Scientist: The target is a HicB-like antitoxin domain-containing protein from Ligilactobacillus: MEETFVAYPIVITPEKNNEYYQYLVFLPDFGTYCQANSIIEALRVAVKFIRDYALTNELPPMKLELPHSIGEQLVTFVNLEMSN

The starting antibody Fv, numbered sequentially along each chain, is: VH: QVQLVQSGAEVKKPGASVKVSCKASGYTFTDYARNWMRQAPGQGLEWMGWIRPDSGETTYADKFQGRVTFTLDTSISTAYMELSRLRSDDTAVYYCARYLSKTLKPFFGKWGQGTLVTVSS VL: DVVMTQSPLSLPVTLGQPASISCRSSQSDLPSRFVVVSHWYLQKPGQSPQLLIYLTSNRLWGVPDRFSGSGSGTDFTLKISRVEAEDVGVYYCMQSLQFISTFGQGTKLEIK

Predicted structure:
């Protein structure tokens, strides 16, 4: 069994004026936004999105480049093992 | 200051090609993606696609797939859009734009002045 | 692709009065955690479009505070609290999903 390890940056932005979610999660390599109500949920949602995406799509090339953080944003990598 | 300066207006016959340039200044060219839009006379905006200046990866809107090509010349900070097999309904003002930020967040912070391409027999 | 539908398409307004423009996205087949966000542009007569509001509610630096954006789910609104003569032009909403951008049809704001 071949082990495959992928990592992608995400940008988590607090959404103080939104009544439906507390954080907007941007996945720059996917051009996609997700919602979350905590930082821990934001990380979990990002991993779940990438894993679900990989079931039916070829993953984008890993750039391993962190975006600039602006204001209260949290910019980090999420890591996945895709050997399952 | 950030500027996107486009090439001048063009008049073309059906079946020809056009190549529009978009010269960037005031920022690091390879840090920001370039998008292309068009606007037919009296009509709304239409997204044509984008190109990453770091990798050259392109995405074209389905409508233009097979007819449009985006290229870059990083030595002169210039992006190009070439549209082939022109038809009269390709008459439009063509715009380049860049994203507001380096993070590839897909919304357009700066726009070129536009290039009118007229296709007529 | 996600379709953005604006309403109204024509908006005559008396100077000093409020204006409101709606935009609705089609939202087929999105996972429950996906969100659509809207951006708003103004194209003044004879000019290129300019960004006003990004990520639904964030006003670009230099945009007057009489402009505000709001929305959630598929419904988005741009509001102008007091219309001024310089606000004349065509307003577009826009969204992007997986880098594919789509614009609304535009709303022409005029002073009556």
């Amino acid at each position: 069994m071949e082990e495959t390890f992928v990592a992608y940056p995400i940008v988590i932005t607090p959404e103080k004026n939104n009544e439906y979610y507390q954080y907007l999660v941007f996945l720059p390599d996917f051009g996609t936004y997700c919602q979350a109500n905590s930082i821990i949920e934001a990380l979990r949602v990002a991993v779940k999105f990438i894993r679900d995406y990989a079931l039916t799509n070829e993953l984008p090339p890993m750039k391993l480049e962190l975006p600039h953080s602006i204001g209260e944003q949290l910019v980090t990598f999420v890591n996945l093992e895709m050997s399952n | 200051q950030v500027q996107l300066v486009q090439s001048g207006a063009e008049v073309k016959k059906p079946g020809a090609s056009v190549k529009v340039s978009c010269k960037a200044s005031g920022y690091t060219f390879t840090d920001y993606a370039r998008n292309w839009m068009r606007q037919a006379p009296g009509q709304g905006l239409e997204w044509m696609g984008w190109i990453r200046p770091d990798s050259g990866e392109t995405t074209y809107a389905d409508k233009f797939q097979g007819r449009v090509t985006f290229t870059l010349d990083t030595s002169i900070s210039t992006a190009y859009m070439e549209l082939s097999r022109l038809r009269s309904d390709d008459t439009a003002v063509y715009y380049c734009a860049r994203y507001l930020s380096k993070t590839l967040k897909p919304f357009f912070g700066k726009w070129g002045q536009g290039t009118l391409v007229t296709v007529s027999s | 692709d996600v379709v953005m539908t604006q309403s109204p398409l024509s908006l005559p307004v008396t100077l000093g009065q409020p204006a409101s423009i709606s935009c609705r996205s089609s939202q087929s087949d999105l996972p429950s955690r996906f969100v659509v966000v809207s951006h708003w542009y103004l194209q003044k007569p004879g000019q290129s479009p300019q960004l006003l509001i990004y990520l639904t509610s964030n006003r670009l630096w230099g945009v007057p505070d009489r402009f505000s954006g709001s929305g959630s789910g598929t419904d988005f609104t741009l509001k102008i609290s007091r219309v001024e003569a310089e606000d004349v032009g065509v307003y577009y909403c826009m969204q992007s999903l997986q880098f594919i951008s789509t614009f609304g049809q535009g709303t022409k704001l005029e002073i009556k």

All structures and binding effects here are computed predictions, plausible but unmeasured.

What happens with VH L104V + VL V35H?

Colleague: That variant is inferior by the score, so the start remains the running best. VH Leu104 only grazes target Phe26 and Pro28, whereas VL Val35 rests against target Tyr21, Tyr33, Cys34 and Gln35, with a backbone hydrogen bond to that Tyr33. A larger, more polar histidine may fit poorly there, but the variant has no reliable pose, and neither swap can be blamed alone.

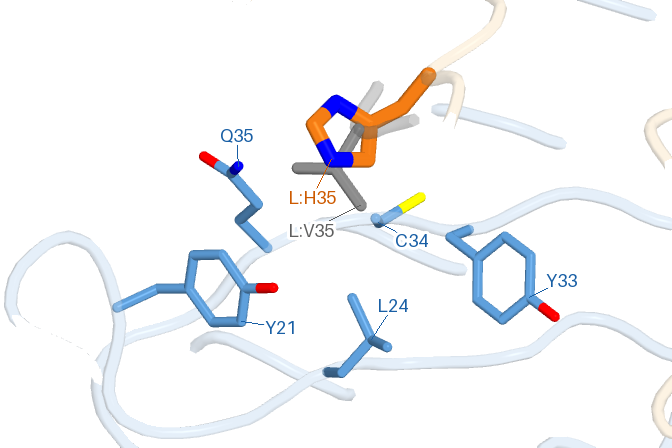
VL V35H is shown with the old side chain gray, the new one orange, and target residues including Tyr21, Tyr33 and Gln35 blue. Throughout, dashed lines are the polar contacts of just the one model drawn; the text follows the consensus of the predictions, so the two can differ.

Scientist: What about VL R33Y?

Colleague: It is predicted to improve binding and becomes the running best. In CDR-L1, the arginine forms a salt bridge with target Glu41 and touches Val45. Tyrosine gives up the bridge but lies against target Cys34 and the helix residues Val45, Lys48 and Phe49, and hydrogen-bonds to Asp52. The backbone bond to target Gln35 persists. A ring with a polar tip seems to suit this partly hydrophobic surface.

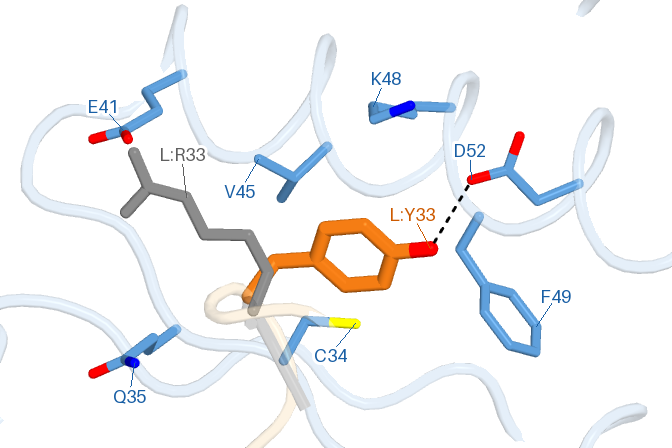
VL R33Y is shown with target Glu41, Val45, Lys48, Phe49 and Asp52.

Scientist: And VL Y33N + VL V35Y on that design?

Colleague: The pair is far inferior by the score and cannot be placed on the target with confidence. Asparagine removes the ring that covers the helix, while tyrosine adds bulk against the target strand. Either could be responsible.

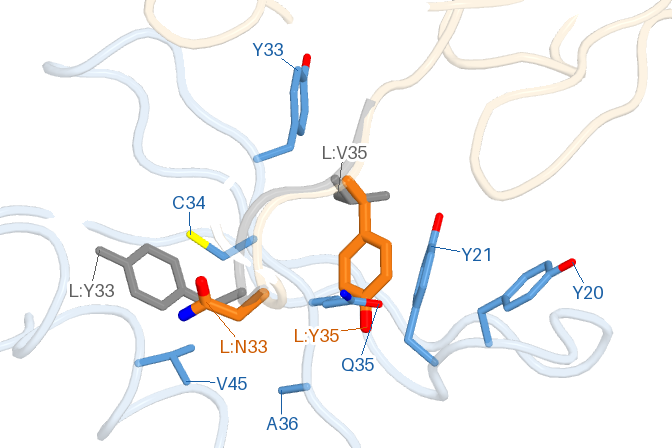
VL Y33N + VL V35Y is laid onto the earlier design's pose, beside target Tyr21, Tyr33, Gln35 and Val45.

Scientist: How does VL Y33V + VL F99L fare?

Colleague: It is predicted to impair binding greatly, and its pose is uncertain. Valine lacks the reach and hydroxyl of VL Tyr33. In CDR-L3, leucine replaces a ring that lies on the target loop at Asp29, Phe30 and Gly31. Both aromatic losses may matter.

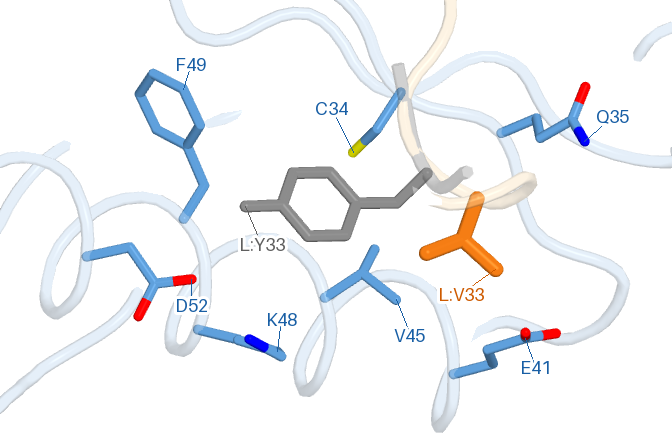
VL Y33V is shown with target Val45, Lys48, Phe49 and Asp52.

Scientist: What does VH E57D + VL L55F do?

Colleague: By the score, it is inferior. Neither acid at VH 57 holds a steady contact. In CDR-L2, VL Leu55 touches target Tyr33, and phenylalanine reaches Leu24 and Phe26 as well. The contacts don't explain the decline.

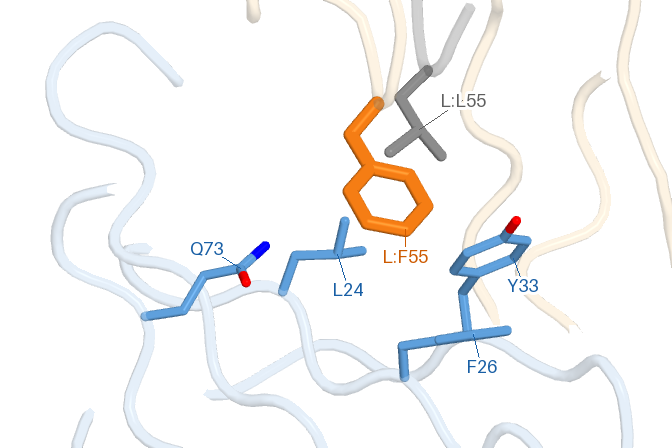
VL L55F is shown with target Leu24, Phe26 and Tyr33.

Scientist: And VL F34I?

Colleague: This variant is far superior by the score and takes over as running best. Both side chains touch target Thr32 and Phe49, so no new partner accounts for the gain. The smaller, branched isoleucine may simply fit more comfortably between strand and helix.

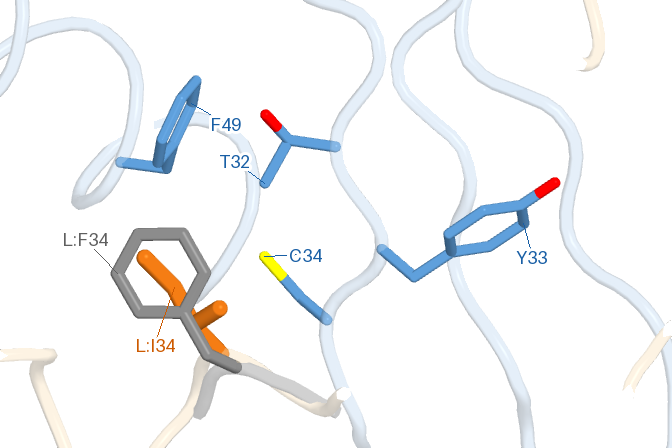
VL F34I is shown with target Thr32 and Phe49.

Scientist: What about VH K105T, in CDR-H3?

Colleague: It is about level by the score and isn't kept. Lysine leans on target Phe26, while threonine instead makes a backbone hydrogen bond to target Tyr33, apparently an even trade.

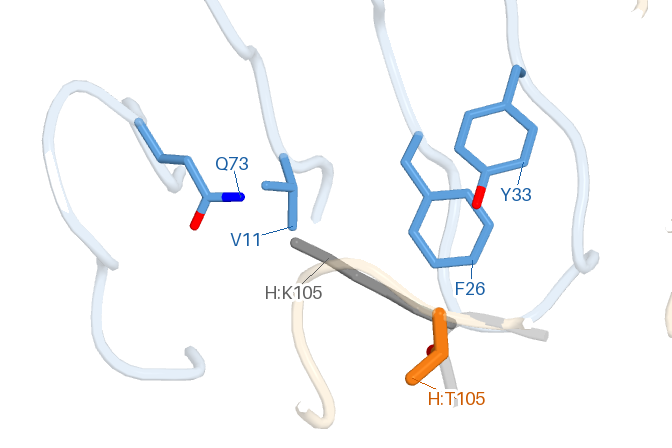
VH K105T is shown with target Phe26 and Tyr33.

Scientist: And VH K105I?

Colleague: That swap is predicted to impair binding. Isoleucine keeps target Phe26 and adds Tyr33. Elsewhere, VH Lys102 reaches target His68, VL Leu55 meets target Thr13, and VL Ser57 bonds to target Glu15. These gains leave the result unexplained: a broader interface need not be a better one.

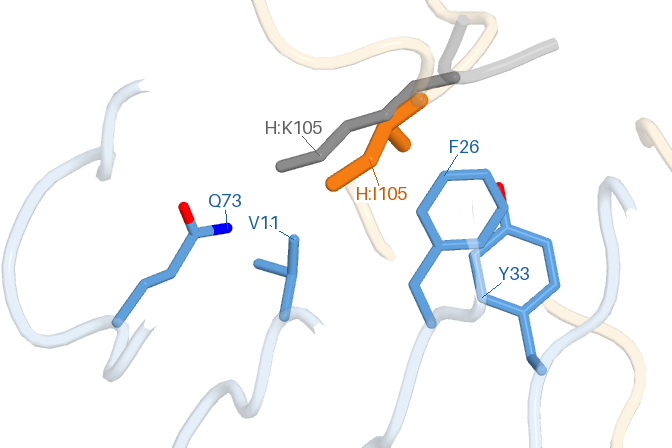
VH K105I is shown with target Val11, Phe26 and Tyr33.

Scientist: How about VH P106W + VL F99L?

Colleague: Together they are far inferior by the score. VH Pro106 sits against target Phe26 and Tyr33. Tryptophan exchanges that Tyr33 for Gly31 and bonds to the target's Pro28 backbone. Meanwhile, VL Leu99 only skims the target loop that phenylalanine covers. That loss is a plausible cause, though the bulky tryptophan may contribute.

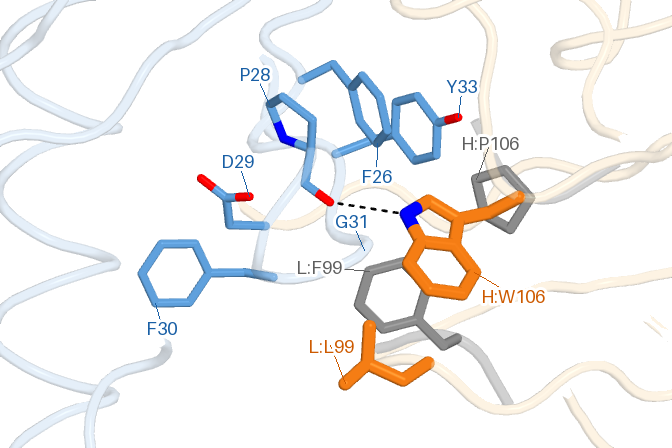
VH P106W + VL F99L is shown with target Phe26, Pro28, Asp29, Phe30 and Gly31.

Scientist: What comes of VH P106I + VL I34W?

Colleague: It is predicted to impair binding severely. Both positions keep their partners, but VH Asp54 loses its salt bridge to target Lys63, and VH Lys105 leaves target Phe26. VH Leu104 gains target Val11 and Phe26, and VL Tyr54 gains target Ile70. Perhaps tryptophan is too large beside target Phe49 and shifts the binder. That would fit the preference for isoleucine over phenylalanine, but the swap isn't isolated.

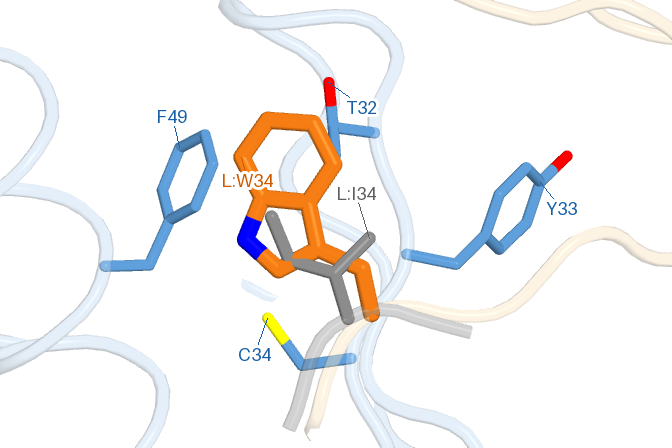
VL I34W is shown with target Thr32 and Phe49.

Scientist: And VH P106L alone?

Colleague: Predicted binding is essentially unchanged, so proline stays. Leucine holds on to target Phe26 and touches Gly31 instead of Tyr33, suggesting that the proline ring isn't essential.

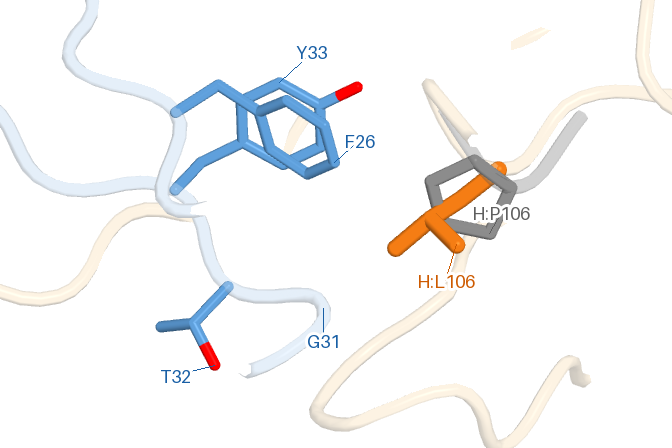
VH P106L is shown with target Phe26, Gly31 and Tyr33.

Scientist: What about VH K105G + VL V37P?

Colleague: The pair is superior by the score, and both swaps enter the running best. Glycine only brushes target Phe26 and Tyr33, where lysine lay against that phenylalanine. VL Pro37 keeps valine's contact with target Tyr33 but drops Leu24. New backbone hydrogen bonds run from VH Thr103 to target Gln73 and from VH Leu104 to target Tyr33. Glycine's flexibility may let CDR-H3 settle, while proline may steady CDR-L1, but the credit can't be divided.

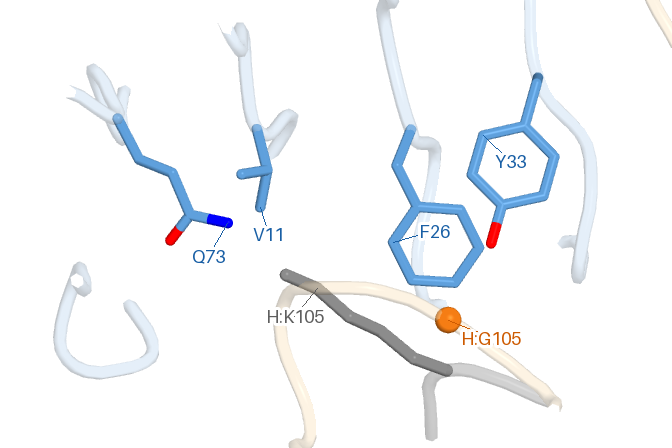
VH K105G is shown with target Phe26, Tyr33 and Gln73.

Scientist: How does VL Y33Q compare with that design?

Colleague: It is inferior by the score. Glutamine retains the backbone bond to target Gln35 and the contact with Val45, but loses Cys34, Lys48, Phe49 and Asp52. A flexible amide seems a poor substitute for the ring and hydroxyl.

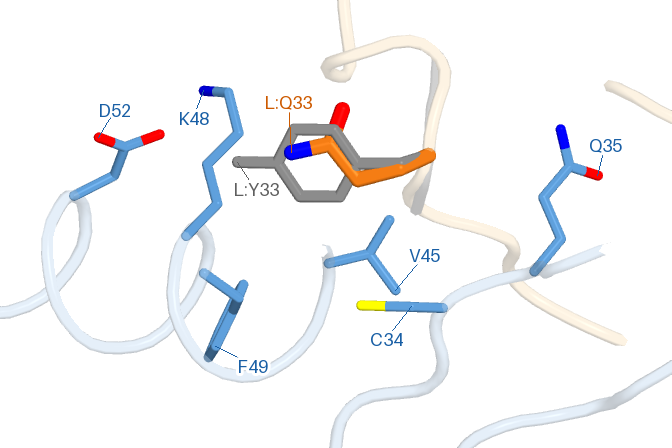
VL Y33Q is shown with target Gln35, Val45, Phe49 and Asp52.

Scientist: And VH P106Q + VL V35I?

Colleague: This combination is predicted to impair binding. Glutamine leaves target Phe26 and Tyr33 for Gly31. Isoleucine preserves the backbone pairing but trades target Cys34 for Leu24. Lost hydrophobic contact at VH 106 or extra bulk at VL 35 could explain it.

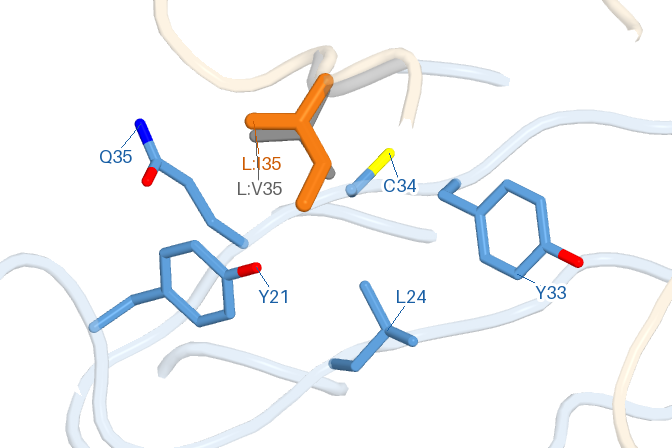
VL V35I is shown with target Tyr21, Leu24, Tyr33 and Cys34.

Scientist: What does VH T103I do?

Colleague: It roughly ties by the score and isn't carried forward. Both residues touch target Val11 and Pro67. Isoleucine forfeits the hydrogen bonds to target Gln73 but reaches Ser69 and Ile70, so packing appears to offset the polar loss.

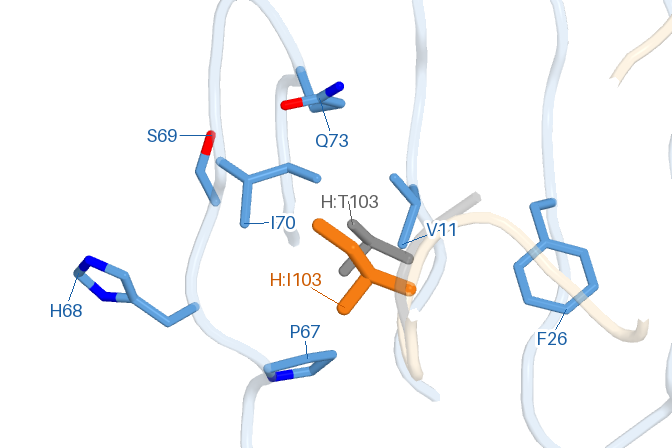
VH T103I is shown with target Val11, Pro67, Ser69, Ile70 and Gln73.

Scientist: And VH S101M?

Colleague: Predicted binding hardly moves, and serine stays. Methionine turns a glancing contact with target Ile70 into real packing, seemingly to little benefit.

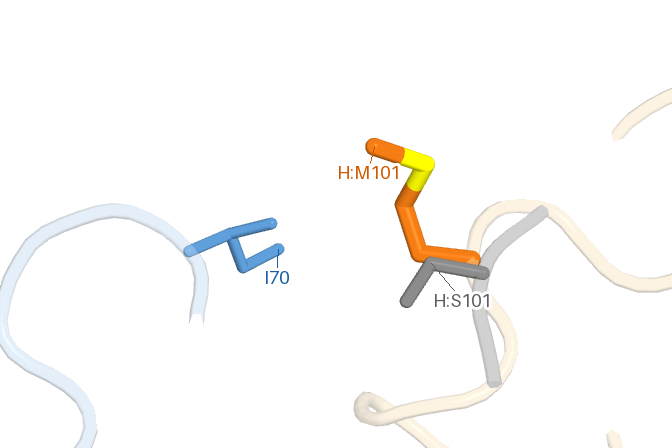
VH S101M is shown with target Ile70.

Scientist: What about VL V35A?

Colleague: The variant is comparable by the score, so valine remains. Alanine loses target Tyr21 and Cys34 but keeps Gln35 and the backbone bond to target Tyr33, while VL Asn58 gains a hydrogen bond to target Glu15. Backbone pairing may matter more here than side-chain coverage.

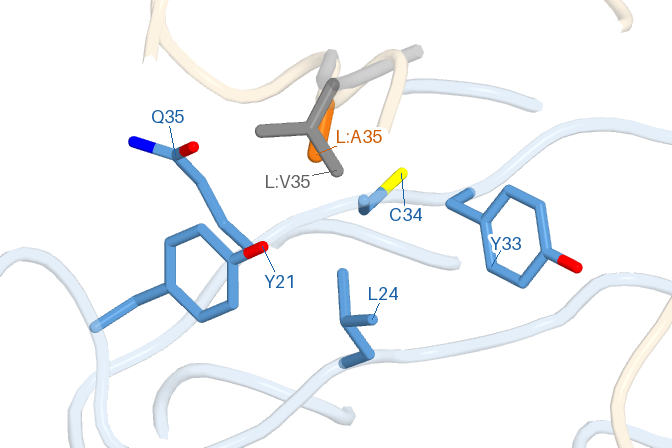
VL V35A is shown with target Tyr21, Tyr33, Cys34 and Gln35.

Scientist: And VL Y33D?

Colleague: It is predicted to impair binding sharply. Like glutamine, aspartate keeps only the backbone bond to target Gln35 and the contact with Val45. Its negative charge near target Asp52 may explain the heavier penalty.

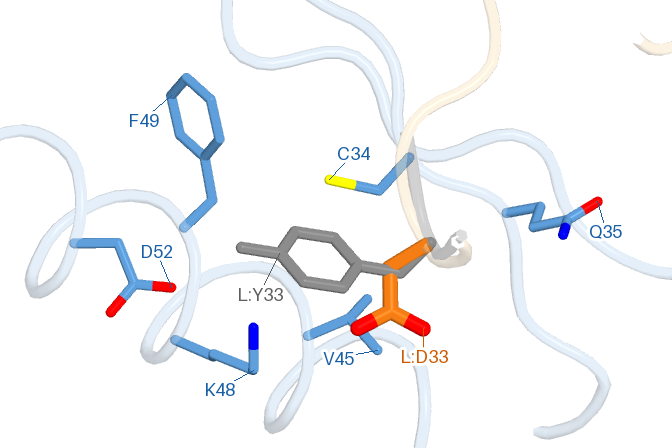
VL Y33D is shown with target Gln35, Val45, Lys48 and Asp52.

Scientist: Which design is best overall?

Colleague: The one carrying VH K105G + VL R33Y + VL F34I + VL V37P, far superior to the start by the score and with a confidently predicted interface: VH: QVQLVQSGAEVKKPGASVKVSCKASGYTFTDYARNWMRQAPGQGLEWMGWIRPDSGETTYADKFQGRVTFTLDTSISTAYMELSRLRSDDTAVYYCARYLSKTLGPFFGKWGQGTLVTVSS VL: DVVMTQSPLSLPVTLGQPASISCRSSQSDLPSYIVVPSHWYLQKPGQSPQLLIYLTSNRLWGVPDRFSGSGSGTDFTLKISRVEAEDVGVYYCMQSLQFISTFGQGTKLEIK

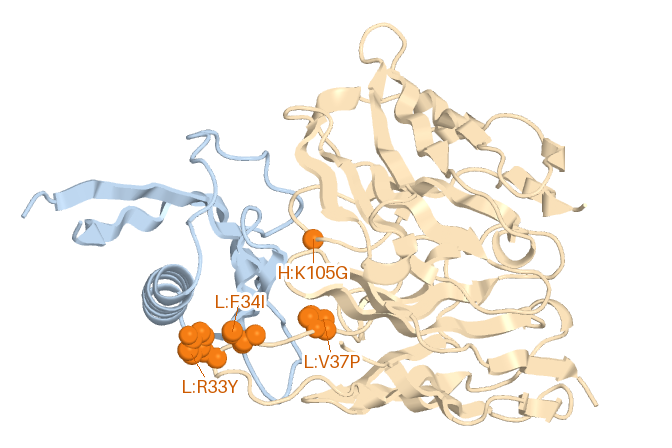
The final complex is shown with the target pale blue, the binder pale orange, and side chains that differ from the start as orange spheres.

Scientist: So what does this target want from a binder?

Colleague: The predictions favor a CDR-L1 that pairs its backbone with the target strand at Tyr33 and Gln35. The clearest preferences are tyrosine at VL 33, covering the target helix and bonding to Asp52, and a compact isoleucine at VL 34 against target Phe49. Valine or alanine suits VL 35, and VL Phe99 seems worth keeping on the target loop, though it is never changed alone.

Glycine at VH 105 and proline at VL 37 are favored as a pair. VH 106 accepts proline or leucine against target Phe26, and VH 103 accepts threonine or isoleucine.

The predictions argue against glutamine and especially aspartate at VL 33, isoleucine at VH 105, aromatic bulk at VL 34 and, less certainly, anything larger than valine at VL 35. Added contacts alone are no assurance of better predicted binding.